# Editing a nanobody against a HicB family protein

The target was a HicB family protein from Lichenibacterium minor, possibly a single domain of it. The binding site spanned several strands, their neighboring loops and one face of a helix.

Target sequence: MKPYIGIVHHDAGSAYGVTFPDASGCFSASDTIDDVFVTAEEALGLWLETAAAEMSAIPQPRDLSVLRCDAHWVESFADAAFVIAVPSPARAFHVAA

Starting nanobody: QVQLQESGGGLVQAGGSLRLSCTASGRISSIIFMGWFRQAPGKEREFVATVLRSHPAADYADSVKGRFTISRDNAKNTVYLQMNSLKPEDTAVYYCAASDKSVAAHTVQWDYWGQGTQVTVSS

Backbone model:
């Protein structure tokens, strides 16, 4: 499974927050930049685990180039401190639409 | 420890708008995320919107993107859900939720919940 793109949000004095355009309802926060990826990975793992337990269709992760053109996310990318690619668990989960 | 009180629900015609409010009290300094969820009769509770308390970053369920806006007023410890272009499918009890965890996913890791406010959208 391709990695999910995470948009990292940070203003001075705030936590690092991560949103995932293709994993709606998945959020992470960390106090330091060093912890951003680990916390984002934990959140994504929990989000995928919850979706699999509910037998829900799991949205496919889109490439960054596609996401940058999505009108819903253009401002989030413009305001981002940086962008990360967060790997999914090794086992792919296939859910028929 | 944290109490959440929703308000602003009601009956509205399709295409109309409502604004929900949720005020947090108690040990609010530990709250990292606040959000809205909803539950229609006979369905599971579903994610609607989340906002980071310390940054205006927000996320939305696909079904409400472009129609709903979450916002916050940290001076009042309040989050709002502006719901526009309402559809009968939006009929549900809307719950405010808060988390003091560093991660949130769907309804998991949300420790604090309000009692809910009914939103009914007539056709």
């Amino acid at each position: 499974m391709k990695p999910y793109i995470g948009i990292v949000h940070h203003d001075a004095g705030s936590a690092y927050g991560v949103t995932f355009p293709d994993a709606s309802g998945c959020f992470s926060a960390s106090d330091t930049i060093d912890d951003v990826f680990v916390t984002a990975e934990e959140a994504l793992g929990l989000w995928l685990e919850t979706a699999a337990a509910e037998m829900s269709a799991i949205p496919q992760p889109r490439d960054l180039s596609v996401l940058r053109c999505d009108a819903h996310w253009v401002e989030s990318f413009a305001d981002a401190a940086f962008v990360i690619a967060v790997p999914s668990p090794a086992r792919a989960f296939h859910v028929a639409a | 420890q944290v109490q959440l009180q929703e308000s602003g629900g009601g009956l509205v015609q399709a295409g109309g708008s409502l604004r929900l409010s949720c005020t947090a009290s108690g040990r609010i300094s530990s709250i990292i995320f606040m959000g809205w969820f909803r539950q229609a009769p006979g369905k599971e509770r579903e994610f609607v919107a989340t906002v980071l308390r310390s940054h205006p970053a927000a996320d939305y369920a696909d079904s409400v993107k472009g129609r709903f806006t979450i916002s916050r007023d940290n001076a009042k410890n309040t989050v709002y859900l502006q719901m526009n272009s309402l559809k009968p499918e939006d009929t549900a009890v809307y719950y405010c939720a808060a988390s003091d965890k560093s991660v949130a996913a769907h309804t998991v890791q949300w420790d604090y919940w309000g009692q809910g406010t009914q939103v009914t959208v007539s056709s």

Residues are numbered sequentially along each chain, without an antibody numbering scheme, and CDR1 to CDR3 are the nanobody's binding loops. All structures and binding effects here were computed, and none was measured. Each candidate was compared with the parent sequence, meaning the best design up to that point.

## 1. S102K

In CDR3, lysine replaced Ser102, whose backbone hydrogen-bonded to that of target Ala29. The edit seemed to leave predicted affinity higher, and it was kept. Lys102 preserved the backbone bond and added a salt bridge to target Asp31, a plausible source of the gain.

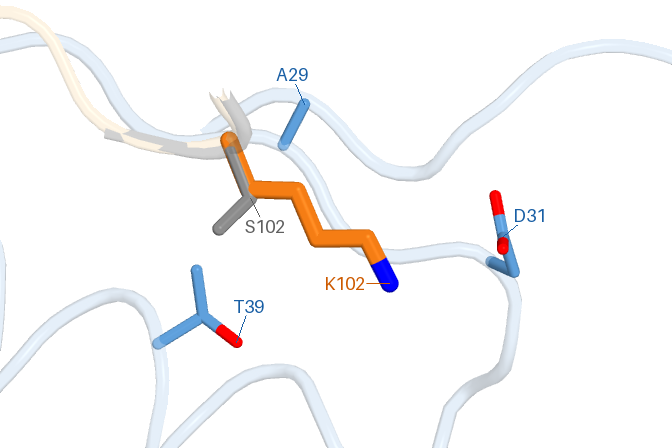
S102K beside target Ala29, Asp31 and Thr39, with the old side chain gray, the new one orange and target residues blue. Only one of the repeated predictions is pictured each time, with dashes for its possible hydrogen bonds; the discussion ignores those that don't recur across predictions.

## 2. I28T

Threonine replaced CDR1's Ile28, which had no stable contact with the target. So edited, the nanobody was expected to bind less strongly, and the parent sequence stood. Thr28 made no stable contact either, and although binder Leu52 gained packing on target Gly17, the contacts did not explain the loss.

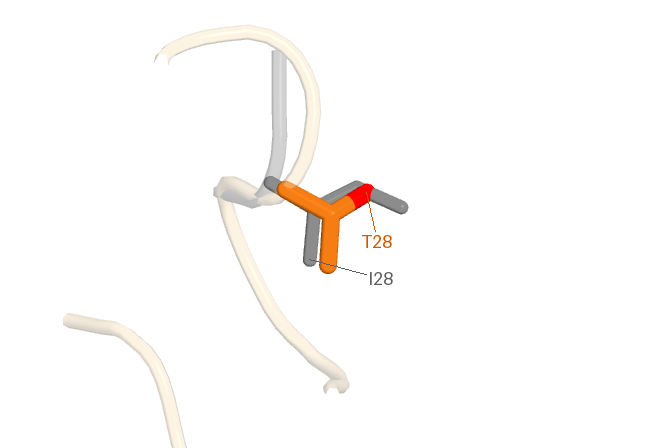
I28T, with no target residue near enough to draw.

## 3. A57K

Ala57 in CDR2, which rested against target His9, became lysine. The model suggested far lower affinity than before, so the edit was dropped. Lys57 still touched His9 and formed a salt bridge with target Asp79. However, binder Leu52 lost its packing on target Phe27, and binder Asp59 lost its hydrogen bond to target Gly25. The longer side chain may have unsettled its neighbors.

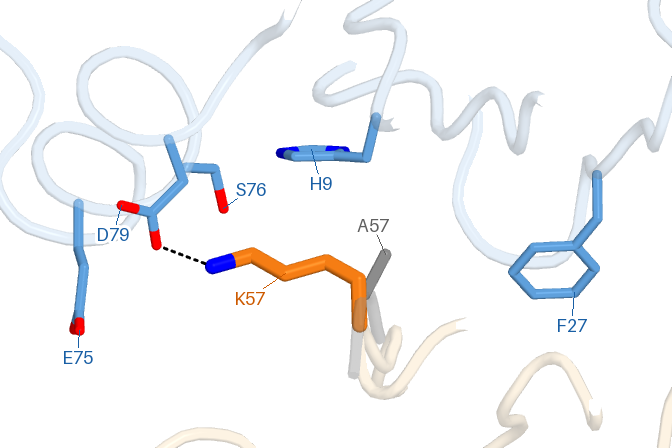
A57K with target His9, Phe27 and Asp79.

## 4. A57W

The same alanine beside target His9 became tryptophan. This candidate showed a large predicted affinity loss and was discarded. Trp57 lay against target His9, Thr19 and Phe27, but binder Leu52 and Asp59 lost the same contacts as with lysine. Similar damage from such different side chains pointed to size as the problem.

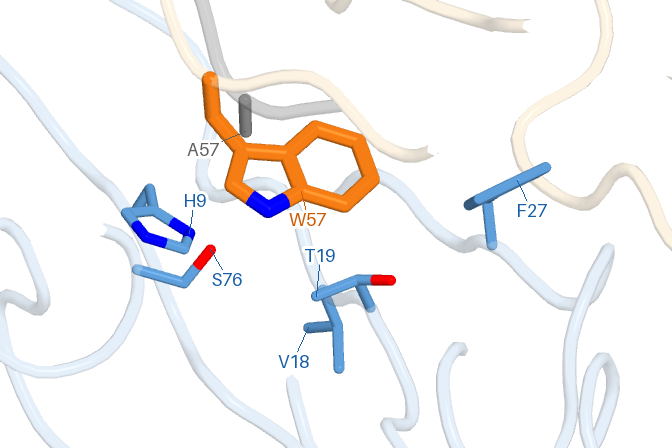
A57W with target His9, Thr19 and Phe27.

## 5. A105G

Glycine replaced CDR3's Ala105, removing a methyl group beside Leu46 and Trp47 on the target helix. The computed verdict was improved binding, and A105G joined the parent sequence. Gly105 only grazed target Gly25 and Trp47, but contacts appeared elsewhere: binder His55 met target Ser14, binder Lys65 met target Trp73, and binder His106 hydrogen-bonded to the backbone of target Trp47. Glycine's small size and backbone freedom perhaps let the nanobody settle more closely.

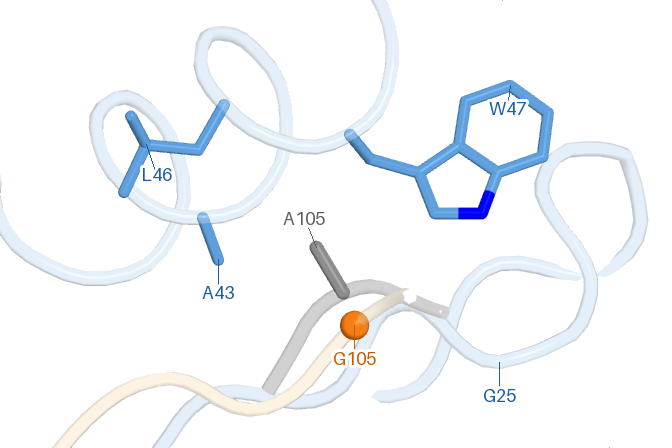
A105G with target Gly25, Leu46 and Trp47.

## 6. D59L/A104T

Leucine replaced CDR2's Asp59, which hydrogen-bonded to the backbone of target Gly25 and touched target Phe27. Threonine replaced CDR3's Ala104, whose backbone paired with that of the same phenylalanine. Together they appeared to leave predicted affinity far lower, and neither was kept. The binder could not be placed reliably. Leucine cannot make aspartate's side-chain hydrogen bond, but neither edit could be blamed individually.

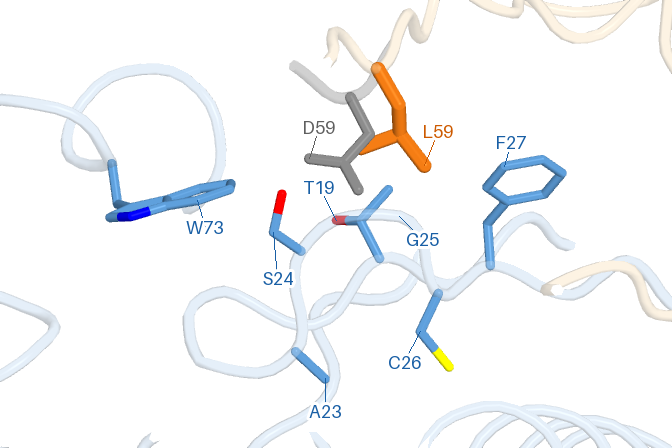
D59L with target Ser24, Gly25 and Phe27.

## 7. V103A

Val103 in CDR3, which sat against Glu42 and Ala43 on the target helix, was shortened to alanine. With this edit, the nanobody was predicted to bind much less strongly, so valine stayed. No dependable bound structure emerged. Valine's branched side chain probably supplied nonpolar packing that a lone methyl group could not.

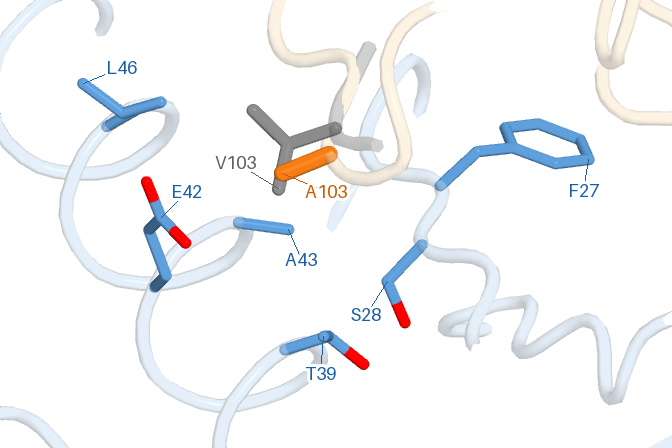
V103A with target Thr39, Glu42 and Ala43.

## 8. T50L

Leucine replaced CDR2's Thr50, which leaned on target Phe27. The model suggested much lower affinity, and the edit was set aside. The binding arrangement became uncertain. Leucine often suits an aromatic neighbor, but it may have been too long for this space.

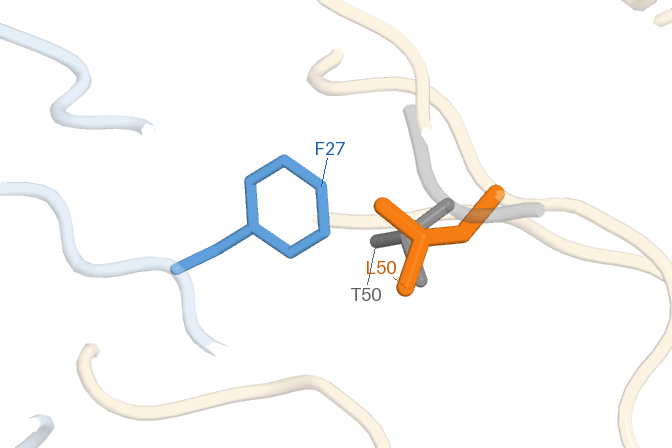
T50L with target Phe27.

## 9. P56S

Pro56 in CDR2, which had no persistent target contact, became serine. Predicted affinity came out about level, and the parent sequence was retained. Ser56 likewise stayed clear of the target. Binder His55 gained a hydrogen bond to the backbone of target Asp11, and binder Gln109 met target Leu46, while binder Ser54 lost its bond to target Ala15. These shifts may have canceled out.

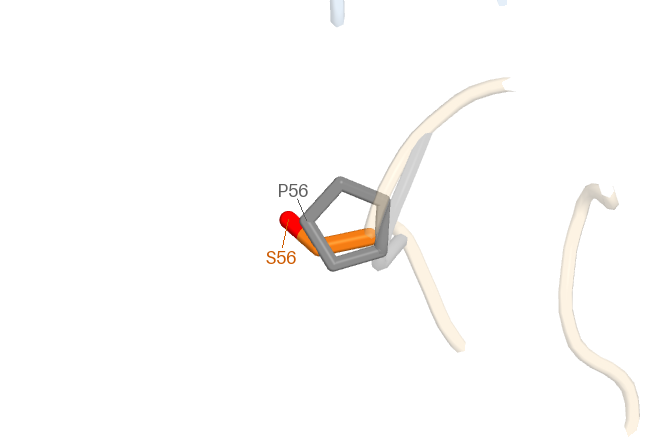
P56S, with no target residue close enough to show.

## 10. A104W

Tryptophan replaced binder Ala104, the backbone partner of target Phe27. The modeled verdict was sharply reduced binding, and the candidate was dropped. There was no trustworthy complex to inspect, but such a large ring system plausibly could not fit where the backbones met.

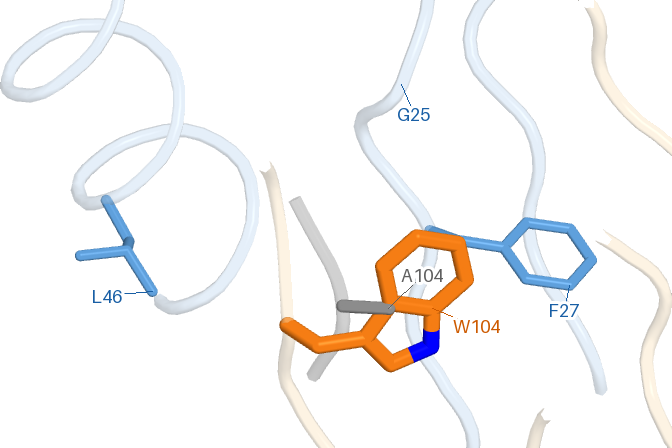
A104W with target Gly25, Phe27 and Leu46.

## 11. K102S/V103G

Binder Lys102, backbone-bonded to target Ala29, reverted to serine, while binder Val103, against target Glu42 and Ala43, became glycine. The pair seemed to leave predicted affinity much lower and was rejected. The binder's position could not be settled. Undoing a helpful edit and removing valine's packing could both have contributed.

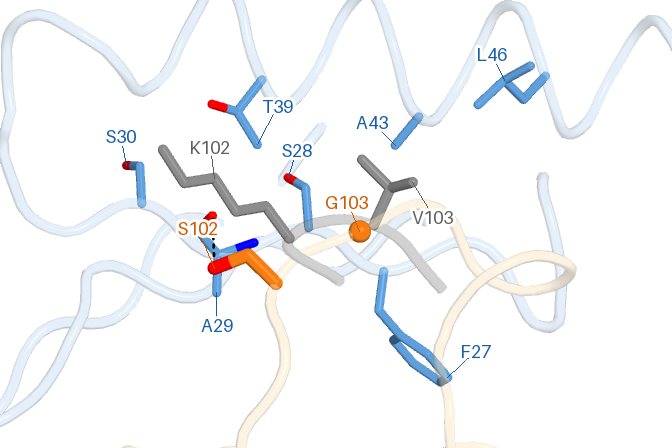
K102S/V103G with target Ala29, Thr39 and Ala43.

## 12. K101R/A104V

In CDR3, arginine replaced Lys101, which had no stable target contact, and valine replaced Ala104, backbone-bonded to target Phe27. With these edits, the nanobody was expected to bind more strongly, and both were carried forward.

Val104 kept the backbone bond and added packing against Phe27, while Arg101 found no steady partner. Binder Val103 gained contact with target Thr39, though binder His106 lost a hydrogen bond to target Trp47. A modest increase in nonpolar bulk may have suited position 104, but neither edit was tested alone.

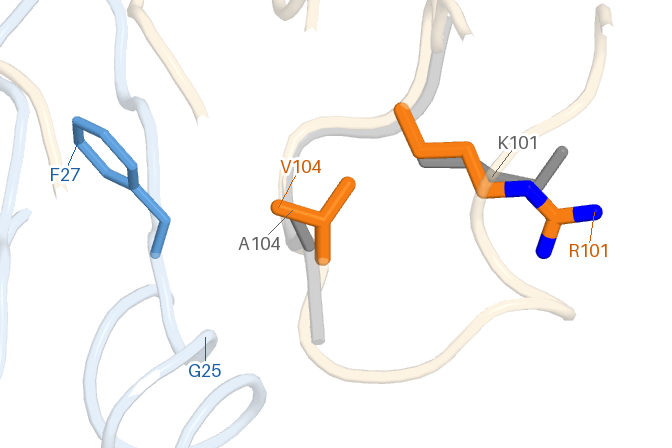
K101R/A104V with target Gly25 and Phe27.

## 13. K102Y

Tyrosine replaced binder Lys102, whose backbone bonded to target Ala29. The model suggested far lower affinity than before, so lysine remained. Tyr102 merely brushed target Phe27, Ser28 and Ala29, the backbone bond was gone, and binder Ser54 lost its packing on target Ser14. The rigid ring may have pushed CDR3 away from the target strand.

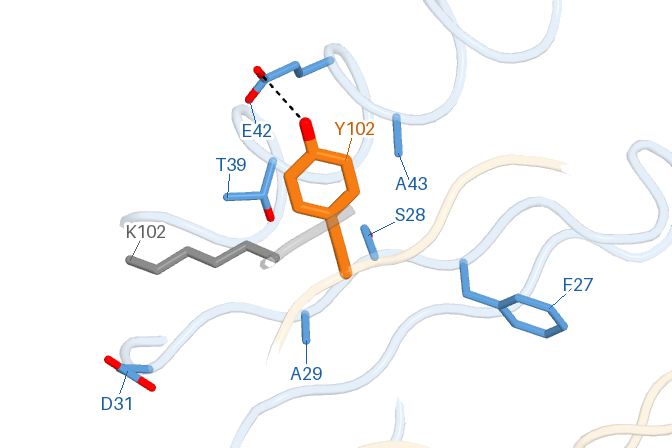
K102Y with target Phe27, Ser28, Ala29 and Asp31.

## 14. G105W

Binder Gly105, in light contact with target Gly25, Cys26 and Trp47, became tryptophan. This candidate gave a predicted affinity loss and was not kept. Trp105 pressed against target Leu46 and Trp47 and hydrogen-bonded to target Thr50 and the Leu46 backbone. Those added contacts did not explain the decline, which may have reflected the loss of glycine's flexibility.

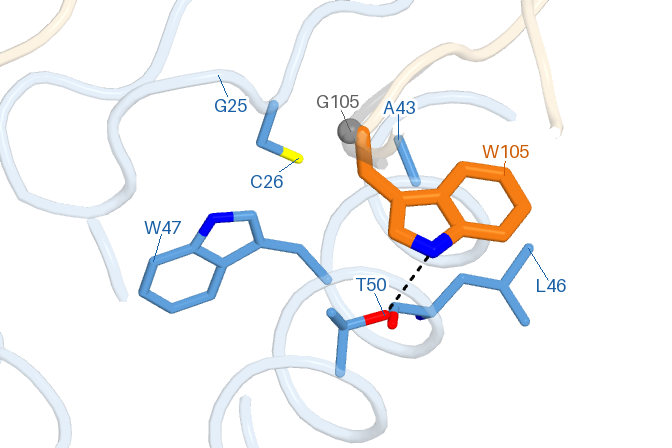
G105W with target Leu46, Trp47 and Thr50.

## 15. A57Y

Tyrosine replaced binder Ala57, which touched target His9. The computed verdict was greatly reduced binding, and alanine stayed. Tyr57 contacted target His9 and Thr19, hydrogen-bonding to the latter. Binder Phe47 traded target Ser24 for Phe27, binder Ser54 lost target Ser14, and binder Leu52 again lost target Phe27. Crowding remained the likeliest explanation.

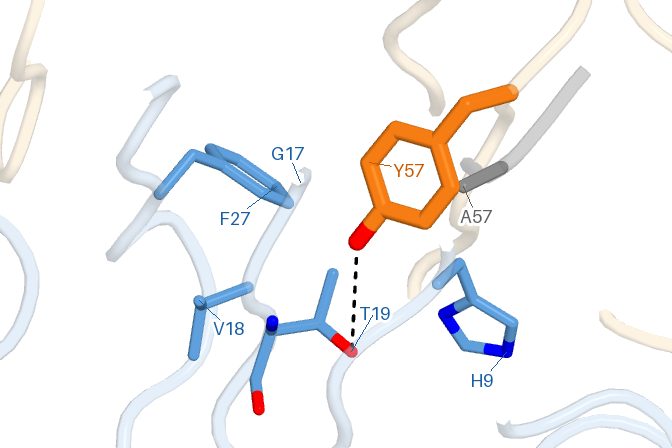
A57Y with target His9, Thr19 and Phe27.

## 16. G105D

Aspartate replaced binder Gly105, which skimmed target Gly25, Cys26 and Trp47. The edit appeared to leave predicted affinity far lower and was discarded. Asp105 lay against target Leu46, Trp47 and Thr50 and hydrogen-bonded to Thr50, but binder Phe47, His55 and Val103 each lost packing. Besides sacrificing glycine's compactness, the edit put a charge beside nonpolar side chains, which probably added to the cost.

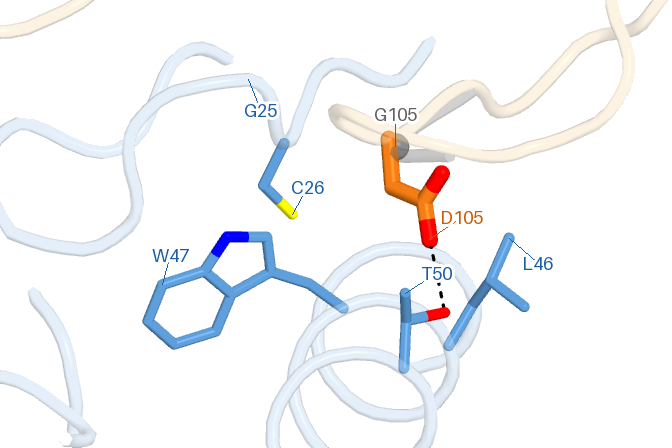
G105D with target Leu46, Trp47 and Thr50.

## What this target wants from a binder

The best design was candidate 12, carrying K101R/S102K/A104V/A105G. It was predicted to bind far better than the starting nanobody, and its interface was modeled with confidence.

Final sequence: QVQLQESGGGLVQAGGSLRLSCTASGRISSIIFMGWFRQAPGKEREFVATVLRSHPAADYADSVKGRFTISRDNAKNTVYLQMNSLKPEDTAVYYCAASDRKVVGHTVQWDYWGQGTQVTVSS

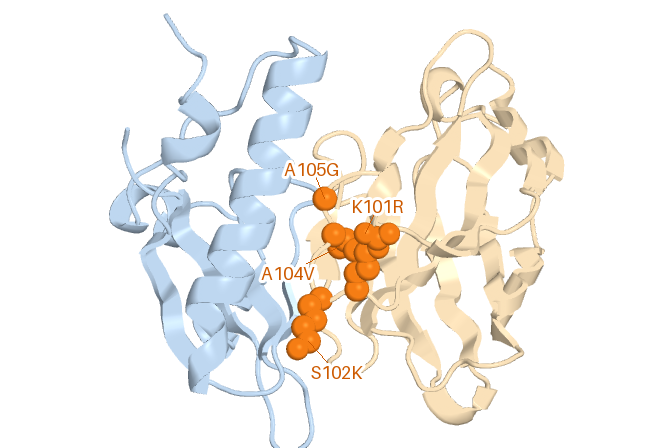
The final complex, with the target pale blue, the binder pale orange and side chains that differ from the start as orange spheres.

The predictions favored a close fit around target Phe27, which was contacted by binder Phe33, Thr50, Leu52, Asp59 and Val104. Alongside it, binder positions 102 and 104 paired backbone to backbone with target Ala29 and Phe27, while binder Ser54 and His55 engaged the target loop around Asp11 and Ser14.

In CDR3, the predictions preferred lysine at 102, although its salt bridge did not persist in later models. They also favored valine at 103 against the target helix, glycine at 105, and a compact nonpolar residue at 104, where valine was tested only alongside Arg101. In CDR2, they favored keeping the small Thr50 and Ala57 and, less certainly, the hydrogen-bonding Asp59.

The predictions argued against trimming binder Val103, enlarging positions 50, 57 or 105, and placing aromatic rings at 102 or 104. Larger side chains at 57 and 105 made new contacts yet lowered predicted affinity, suggesting that the fit of the whole interface mattered more than any local gain.